Interviewer: An arginine sits beside a hydrophobic patch on our target, a DUF4443 domain-containing protein. What does such a site want from a minibinder?

The target: MVGNKSNYKKEDIIRTFLCMEEKPISRVELVKKLSLGEGTVRSILDILKRKKLLDSSKQGHKLSAQGSKKKKELMRKFIGPKKLKLKEYKELKSCALLIKDGGNVKVNLDLRDEAIRAGAYSAILLKFEDDLKIPFLGLDYKKENPEDYNTIIKSFEFSTGNLLIISFAKESKVCENASLAVLEKIKRIVL

The starting binder: MEELSSEERLRQAKERIRRAVLTFEDRAESGRFLLPIIFRPFFTEEEVKEIVAVYKETRAEKE

Predicted structure:
Amino acid sequence: MVGNKSNYKKEDIIRTFLCMEEKPISRVELVKKLSLGEGTVRSILDILKRKKLLDSSKQGHKLSAQGSKKKKELMRKFIGPKKLKLKEYKELKSCALLIKDGGNVKVNLDLRDEAIRAGAYSAILLKFEDDLKIPFLGLDYKKENPEDYNTIIKSFEFSTGNLLIISFAKESKVCENASLAVLEKIKRIVL
Amino acid sequence: MEELSSEERLRQAKERIRRAVLTFEDRAESGRFLLPIIFRPFFTEEEVKEIVAVYKETRAEKE
Repeated sequence: MVGNKSNYKKEDIIRTFLCMEEKPISRVELVKKLSLGEGTVRSILDILKRKKLLDSSKQGHKLSAQGSKKKKELMRKFIGPKKLKLKEYKELKSCALLIKDGGNVKVNLDLRDEAIRAGAYSAILLKFEDDLKIPFLGLDYKKENPEDYNTIIKSFEFSTGNLLIISFAKESKVCENASLAVLEKIKRIVL
Repeated sequence: MEELSSEERLRQAKERIRRAVLTFEDRAESGRFLLPIIFRPFFTEEEVKEIVAVYKETRAEKE
């Protein structure tokens, strides 16, 4: 932690950027959506503006032309984090992040452990071939957890080679940060 | 109660998984014993593979 210290992680910057749209969004709404302090959100917005990714107006902040291009670039690589309602750990929050080009990723329990180190209570990774599979263990997720499978399969458009990360935690922001931490271990995200 | 050795913990997990597969008609019910082993860091990766192997072996015997 160096220079202008703040109460945020790199994952908070990424998820803040992903909330931005073509239409303006206010700082107050971002504070609520991100579960971050107002000063933290202001600091992150300043970073994104210095990168020329946002335009400010009286109605709030929106993607600049460069920001829209960058968001489209990221969306070719991954989708989410997206909140889910699952039966597994139903007292916890869950979110999922889909990596589109994940077929070459060696999936092992070290990646699950990365989510846990980032604060998740639990996490799982699934690969999509002809259906969702628990990799390296040779299990069909549909057979082992059909109810949550049905919720998951409706939430994303899957293609062969996709890798899905699902994180569980008490707070949604922890789920989102943990899923992004796993993504960062697999791919480098540059804004 | 005293702490179990890692070998004894693994043996007991394998027995619990086998019993769950043989006991429950609904696969999702036996999956409730298996999935936390995958989702949570209770066992090493090699131990998880051993438990999953017992699960698969028992399912094949049952079918």

Designer: That arginine is Arg112. The binder has 63 residues, so every higher number belongs to the target. All structures and changes in binding here are computed rather than measured. Each mutant is compared with the reference, the best design so far.

Interviewer: Binder Phe39 contacts target Glu88, Tyr89 and Ile124, while Val52 meets Leu137 and Leu139. Is Phe39→Val/Val52→Leu an upgrade?

Designer: No, it's a large predicted downgrade. No reliable bound structure emerges. Valine may leave the ring's space unfilled, or leucine may crowd its neighbours.

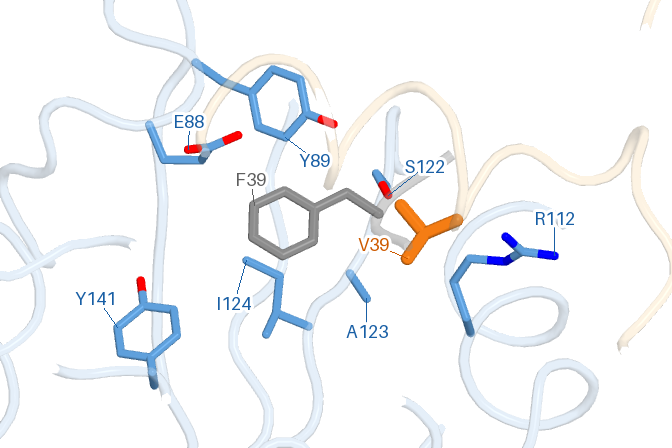
Phe39→Val near target Glu88, Tyr89 and Ile124, with the old side chain gray, the new one orange and target residues blue. Here and below, any dashes link polar atoms that lie close in one sampled model; the discussion ignores those that don't recur across predictions.

Interviewer: Gly31 grazes Glu144, and Pro36 grazes Tyr89. Is Gly31→Ala/Pro36→Ile worth pursuing?

Designer: No, it's predicted to bind worse. Both new side chains press against those partners, but Ala28 and Leu35 lose contacts. Added bulk may displace their helix.

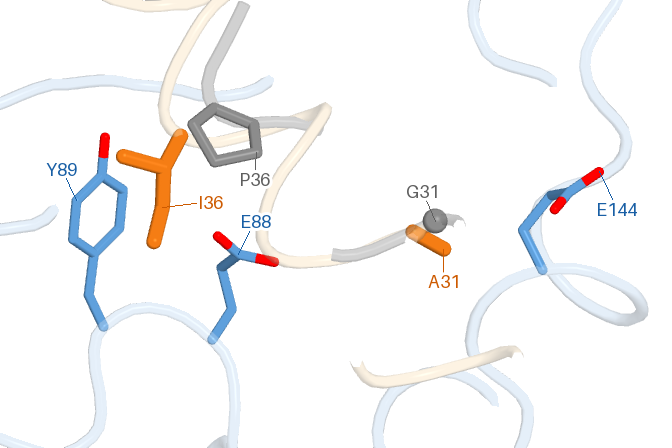
Gly31→Ala/Pro36→Ile near target Glu88, Tyr89 and Glu144.

Interviewer: Asp26 has no lasting target contact. Arg40 lies against Tyr121 and Ser122, hydrogen-bonding to Tyr121 and Arg112. Is Asp26→Thr/Arg40→Ser worth it?

Designer: Probably, yes. A gain is predicted, making this the reference. Ser40's backbone bonds to Tyr89 and Arg112, and Leu35 reaches Tyr141, though Ile38 loses contacts. A smaller residue at 40 may let the binder reseat, but neither mutation is tested alone.

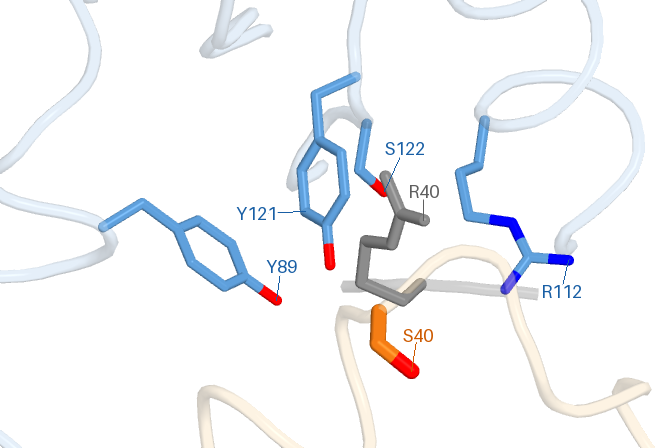
Arg40→Ser near target Tyr89, Arg112 and Tyr121.

Interviewer: Leu35 now touches Tyr141, Glu144 and Asn145, and Pro36 touches Glu88 and Tyr89. Does Leu35→Ile/Pro36→Gly bind better or worse?

Designer: Better, by prediction, so both carry forward. Ile35 meets Glu88, Tyr141 and Glu144, Gly36's backbone bonds to Glu88 and Tyr89, and Arg32 gains a salt bridge to Glu147. Replacing proline frees a backbone NH and may allow a closer approach.

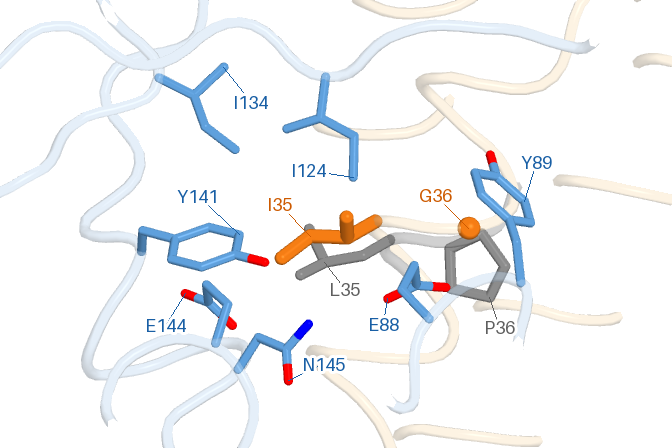
Leu35→Ile/Pro36→Gly near target Glu88, Tyr89 and Tyr141.

Interviewer: Arg27 forms a salt bridge with Glu144, and Lys56 bonds to Leu137's backbone. What would happen with Arg27→Tyr/Lys56→Arg?

Designer: Little change is expected, and the reference stays. Tyr27 hydrogen-bonds to Glu144, and Arg56 to the backbones of Leu137 and Gly138. One set of polar contacts apparently substitutes for another.

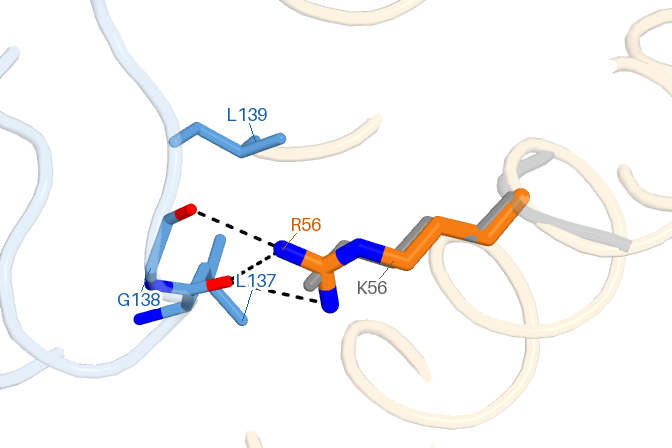
Lys56→Arg near target Leu137, Gly138 and Leu139.

Interviewer: Val48 rests against Leu109 and Leu137, and Gly31 skims Glu144. Is binding worse or better with Gly31→Ala/Val48→Arg?

Designer: Far worse in the prediction, with no dependable placement on the target. A long, charged side chain probably suits those leucines poorly, though Ala31 may contribute.

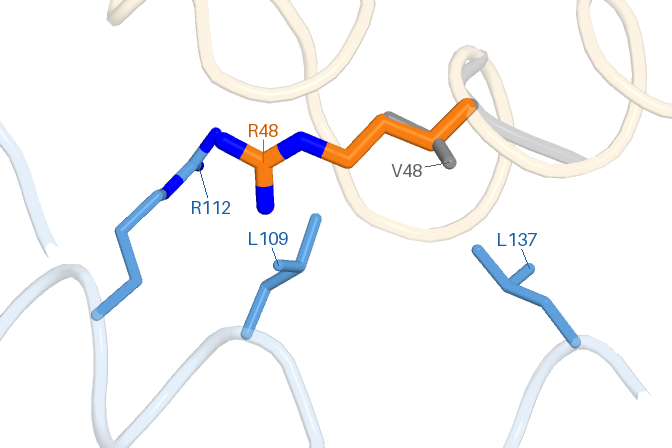
Val48→Arg, laid onto the earlier design's pose, near target Leu109, Arg112 and Leu137.

Interviewer: Ala28 touches Pro146, and Val48 has those same leucines. Is Ala28→Gly/Val48→Ala an upgrade?

Designer: Yes, a predicted upgrade, and the new reference. Both smaller residues only brush the target, while Leu34 gains Leu139, Ile38 regains Leu137, and Arg32 bonds to Asn145. Trimming may let these neighbours settle closer.

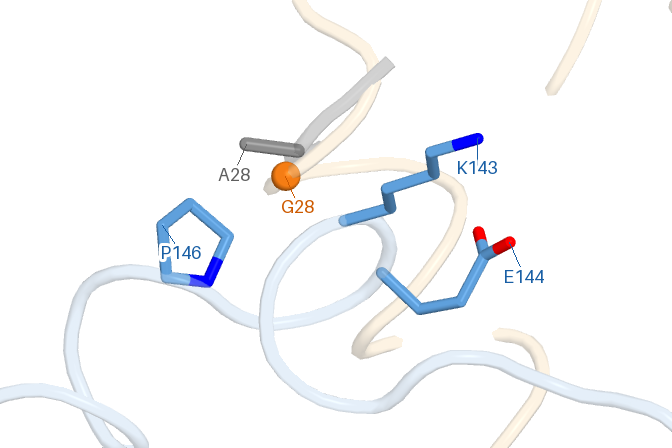
Ala28→Gly near target Lys143, Glu144 and Pro146.

Interviewer: Ile35 now nestles among Glu88, Ile124, Ile134 and Tyr141, and Gly31 still skims Glu144. Is Gly31→Gln/Ile35→Ser worth pursuing?

Designer: No, modelled binding is much worse, and no trustworthy complex appears. Serine probably gives up hydrophobic packing, and glutamine may not fit where glycine sits.

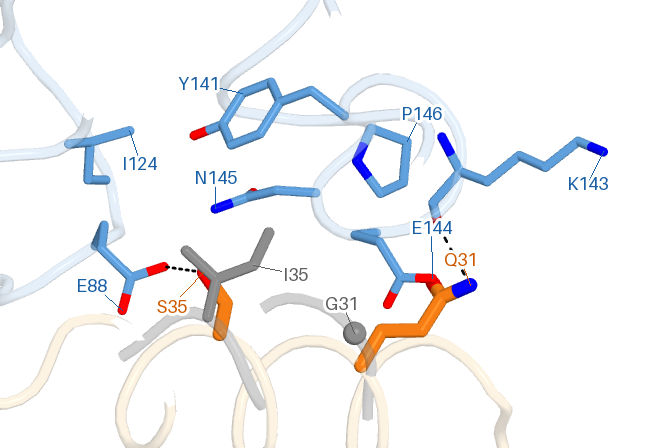
Gly31→Gln/Ile35→Ser near target Ile124, Tyr141 and Glu144.

Interviewer: Gln12 lacks a steady target partner, and Lys56 now bonds to the backbones of both Leu137 and Gly138. Is Gln12→Lys/Lys56→Arg worth it?

Designer: Not for binding; no change is expected. Lys12 finds no partner either, and Arg56 repeats lysine's bonds, which likely explains the tie.

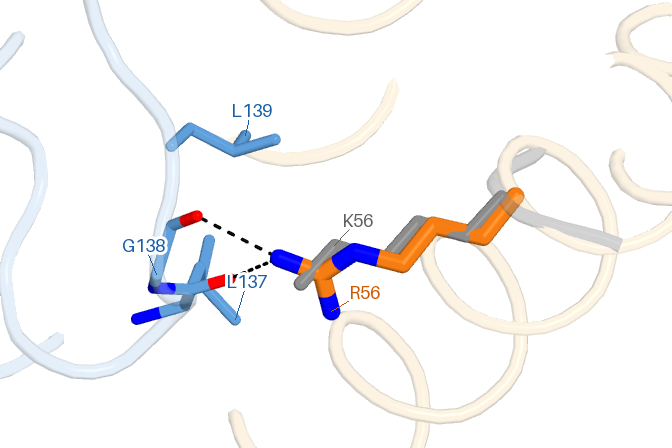
Lys56→Arg beside target Leu137 and Gly138.

Interviewer: Thr44 hardly reaches Leu109. With that same lysine swap, does Thr44→Asp/Lys56→Arg bind better or worse?

Designer: Neither; the prediction is about the same. Arg56 keeps the backbone bonds, though Glu45 loses Leu109. Asp44 only brushes Leu109 and Arg112, perhaps too lightly for its charge to help.

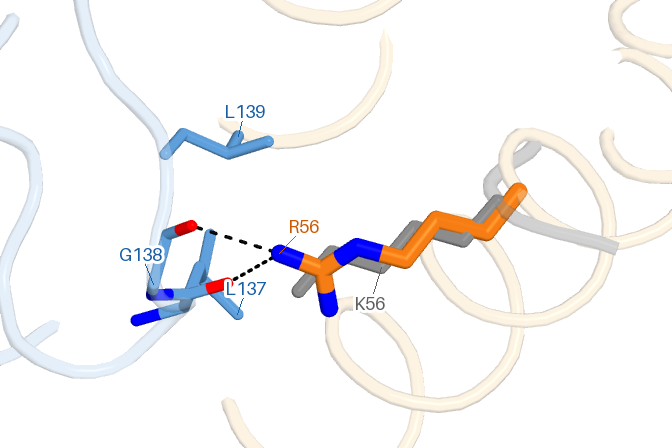
Lys56→Arg with target Leu137, Gly138 and Leu139.

Interviewer: Arg27 touches Lys143 and pairs with Glu144, while Ile38 leans on Leu137. Suppose Arg27→Asn/Ile38→Leu were introduced?

Designer: Binding is expected to weaken. Asn27 scarcely reaches Glu144, which pairs with binder Arg59 instead. Leu38 keeps Leu137, but Phe39 loses its backbone bond to Arg112. Either the shorter reach at 27 or the altered branching at 38 could be responsible.

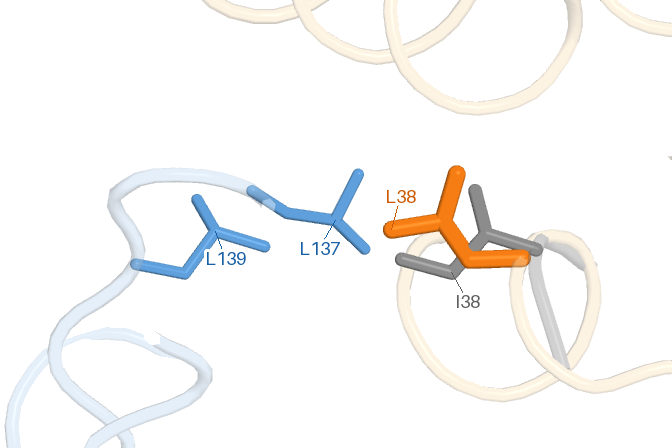
Ile38→Leu near target Leu137 and Leu139.

Interviewer: Glu45 bonds to Leu109's backbone and touches Phe136, while Val52 contacts Leu137 and Leu139. Worse or better with Glu45→Met/Val52→Thr?

Designer: Neither; computed binding is essentially unchanged. Met45 loses the bond but lies against Asn108 and Phe136, possibly compensating. Threonine, shaped like valine, keeps both leucines.

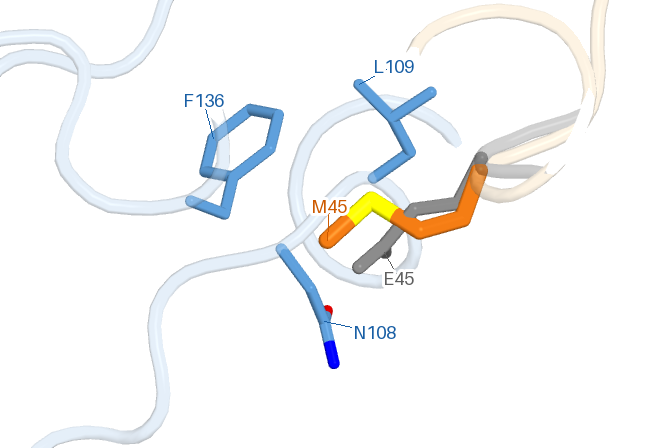
Glu45→Met near target Asn108, Leu109 and Phe136.

Interviewer: Phe43's backbone bonds to Arg112, and Thr44 grazes Leu109. Is Phe43→Ile/Thr44→Asp an upgrade?

Designer: No, a predicted downgrade. Those contacts persist, so they don't explain it, but Arg27 and Arg32 lose their salt bridges. Since Asp44 is tolerated alongside Arg56, I suspect that removing the ring alters the loop and shifts the binder.

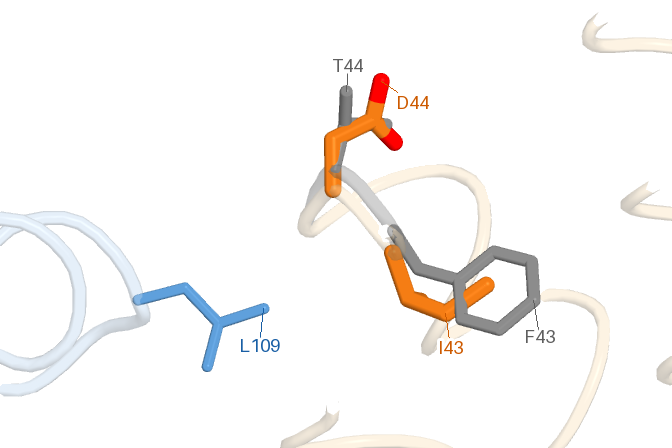
Phe43→Ile/Thr44→Asp near target Leu109.

Interviewer: Glu45 has Leu109 and Phe136 as partners, and Lys49 lightly touches Phe136 and Leu137. Is Glu45→Gln/Lys49→Gln worth pursuing?

Designer: Not for binding, which is predicted to hold steady. Gln45 keeps the bond to Leu109 and adds Asn108, while Gln49 stays peripheral. Neither charge seems essential.

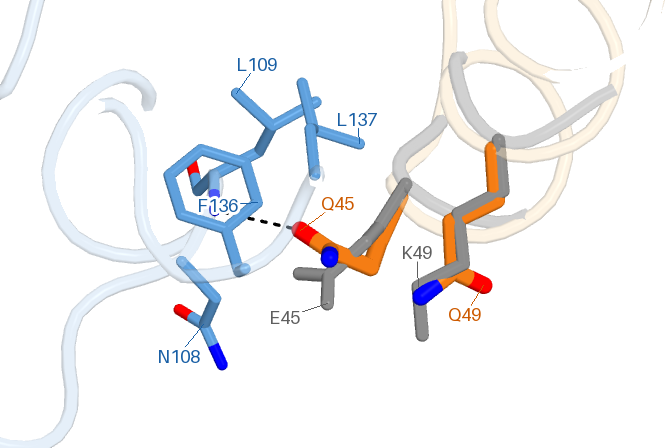
Glu45→Gln/Lys49→Gln near target Asn108, Leu109, Phe136 and Leu137.

Interviewer: Arg32's partners include Glu88, Asn145 and Glu147, and Phe39 sits among Leu109, Ile124, Ile134 and Phe136. Is Arg32→Gln/Phe39→Trp worth it?

Designer: Probably not; binding is predicted to fall sharply. Gln32 loses the Glu147 salt bridge and the Asn145 hydrogen bond. Trp39 additionally reaches Leu125, but Ile35 loses Ile124 and Leu34 loses Leu139. The lost charge, an oversized ring, or both could be the cause.

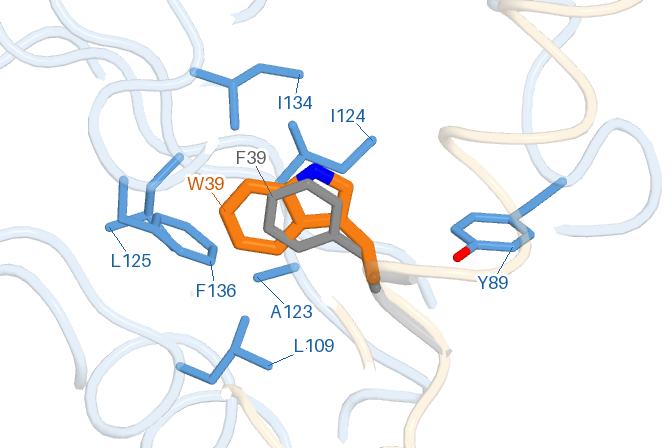
Phe39→Trp near target Leu109, Ile124, Leu125 and Phe136.

Interviewer: Which design comes out best?

Designer: The one carrying Asp26→Thr/Ala28→Gly/Leu35→Ile/Pro36→Gly/Arg40→Ser/Val48→Ala. It is predicted to bind far better than the start, with a confidently modelled interface.

Its sequence: MEELSSEERLRQAKERIRRAVLTFETRGESGRFLIGIIFSPFFTEEEAKEIVAVYKETRAEKE

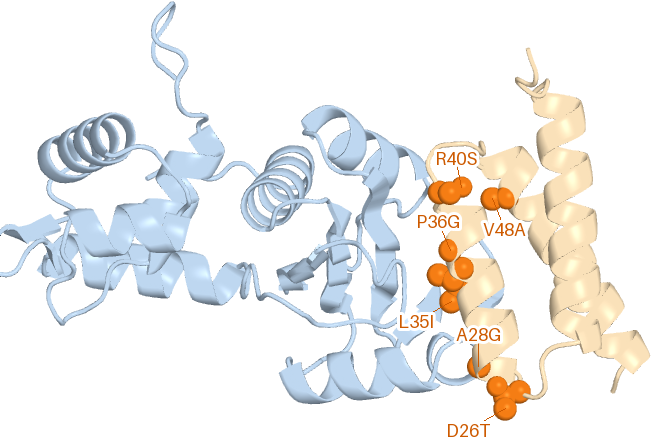
The final complex, with the target pale blue, the binder pale orange and side chains that differ from the start as orange spheres.

Interviewer: So what does this target want?

Designer: The predictions favor a hydrophobic centre, with binder Ile35 and Phe39 against target Ile124 and Ile134, and Leu34, Ile38 and Val52 covering Leu137 and Leu139. Around it, they favor Arg32 pairing with Glu147, a long hydrogen-bond donor at 27 reaching Glu144, and lysine or arginine at 56. Target Arg112 and Tyr89 are met by the binder's backbone.

They also favor small residues at 28, 31, 36, 40 and 48, and keeping Phe43, while 45 and 49 tolerate losing their charge. The apparent things to avoid are bulk at 31, a small polar residue at 35, resizing Phe39 and arginine at 48. Because the mutations come in pairs, each single-position preference remains an inference.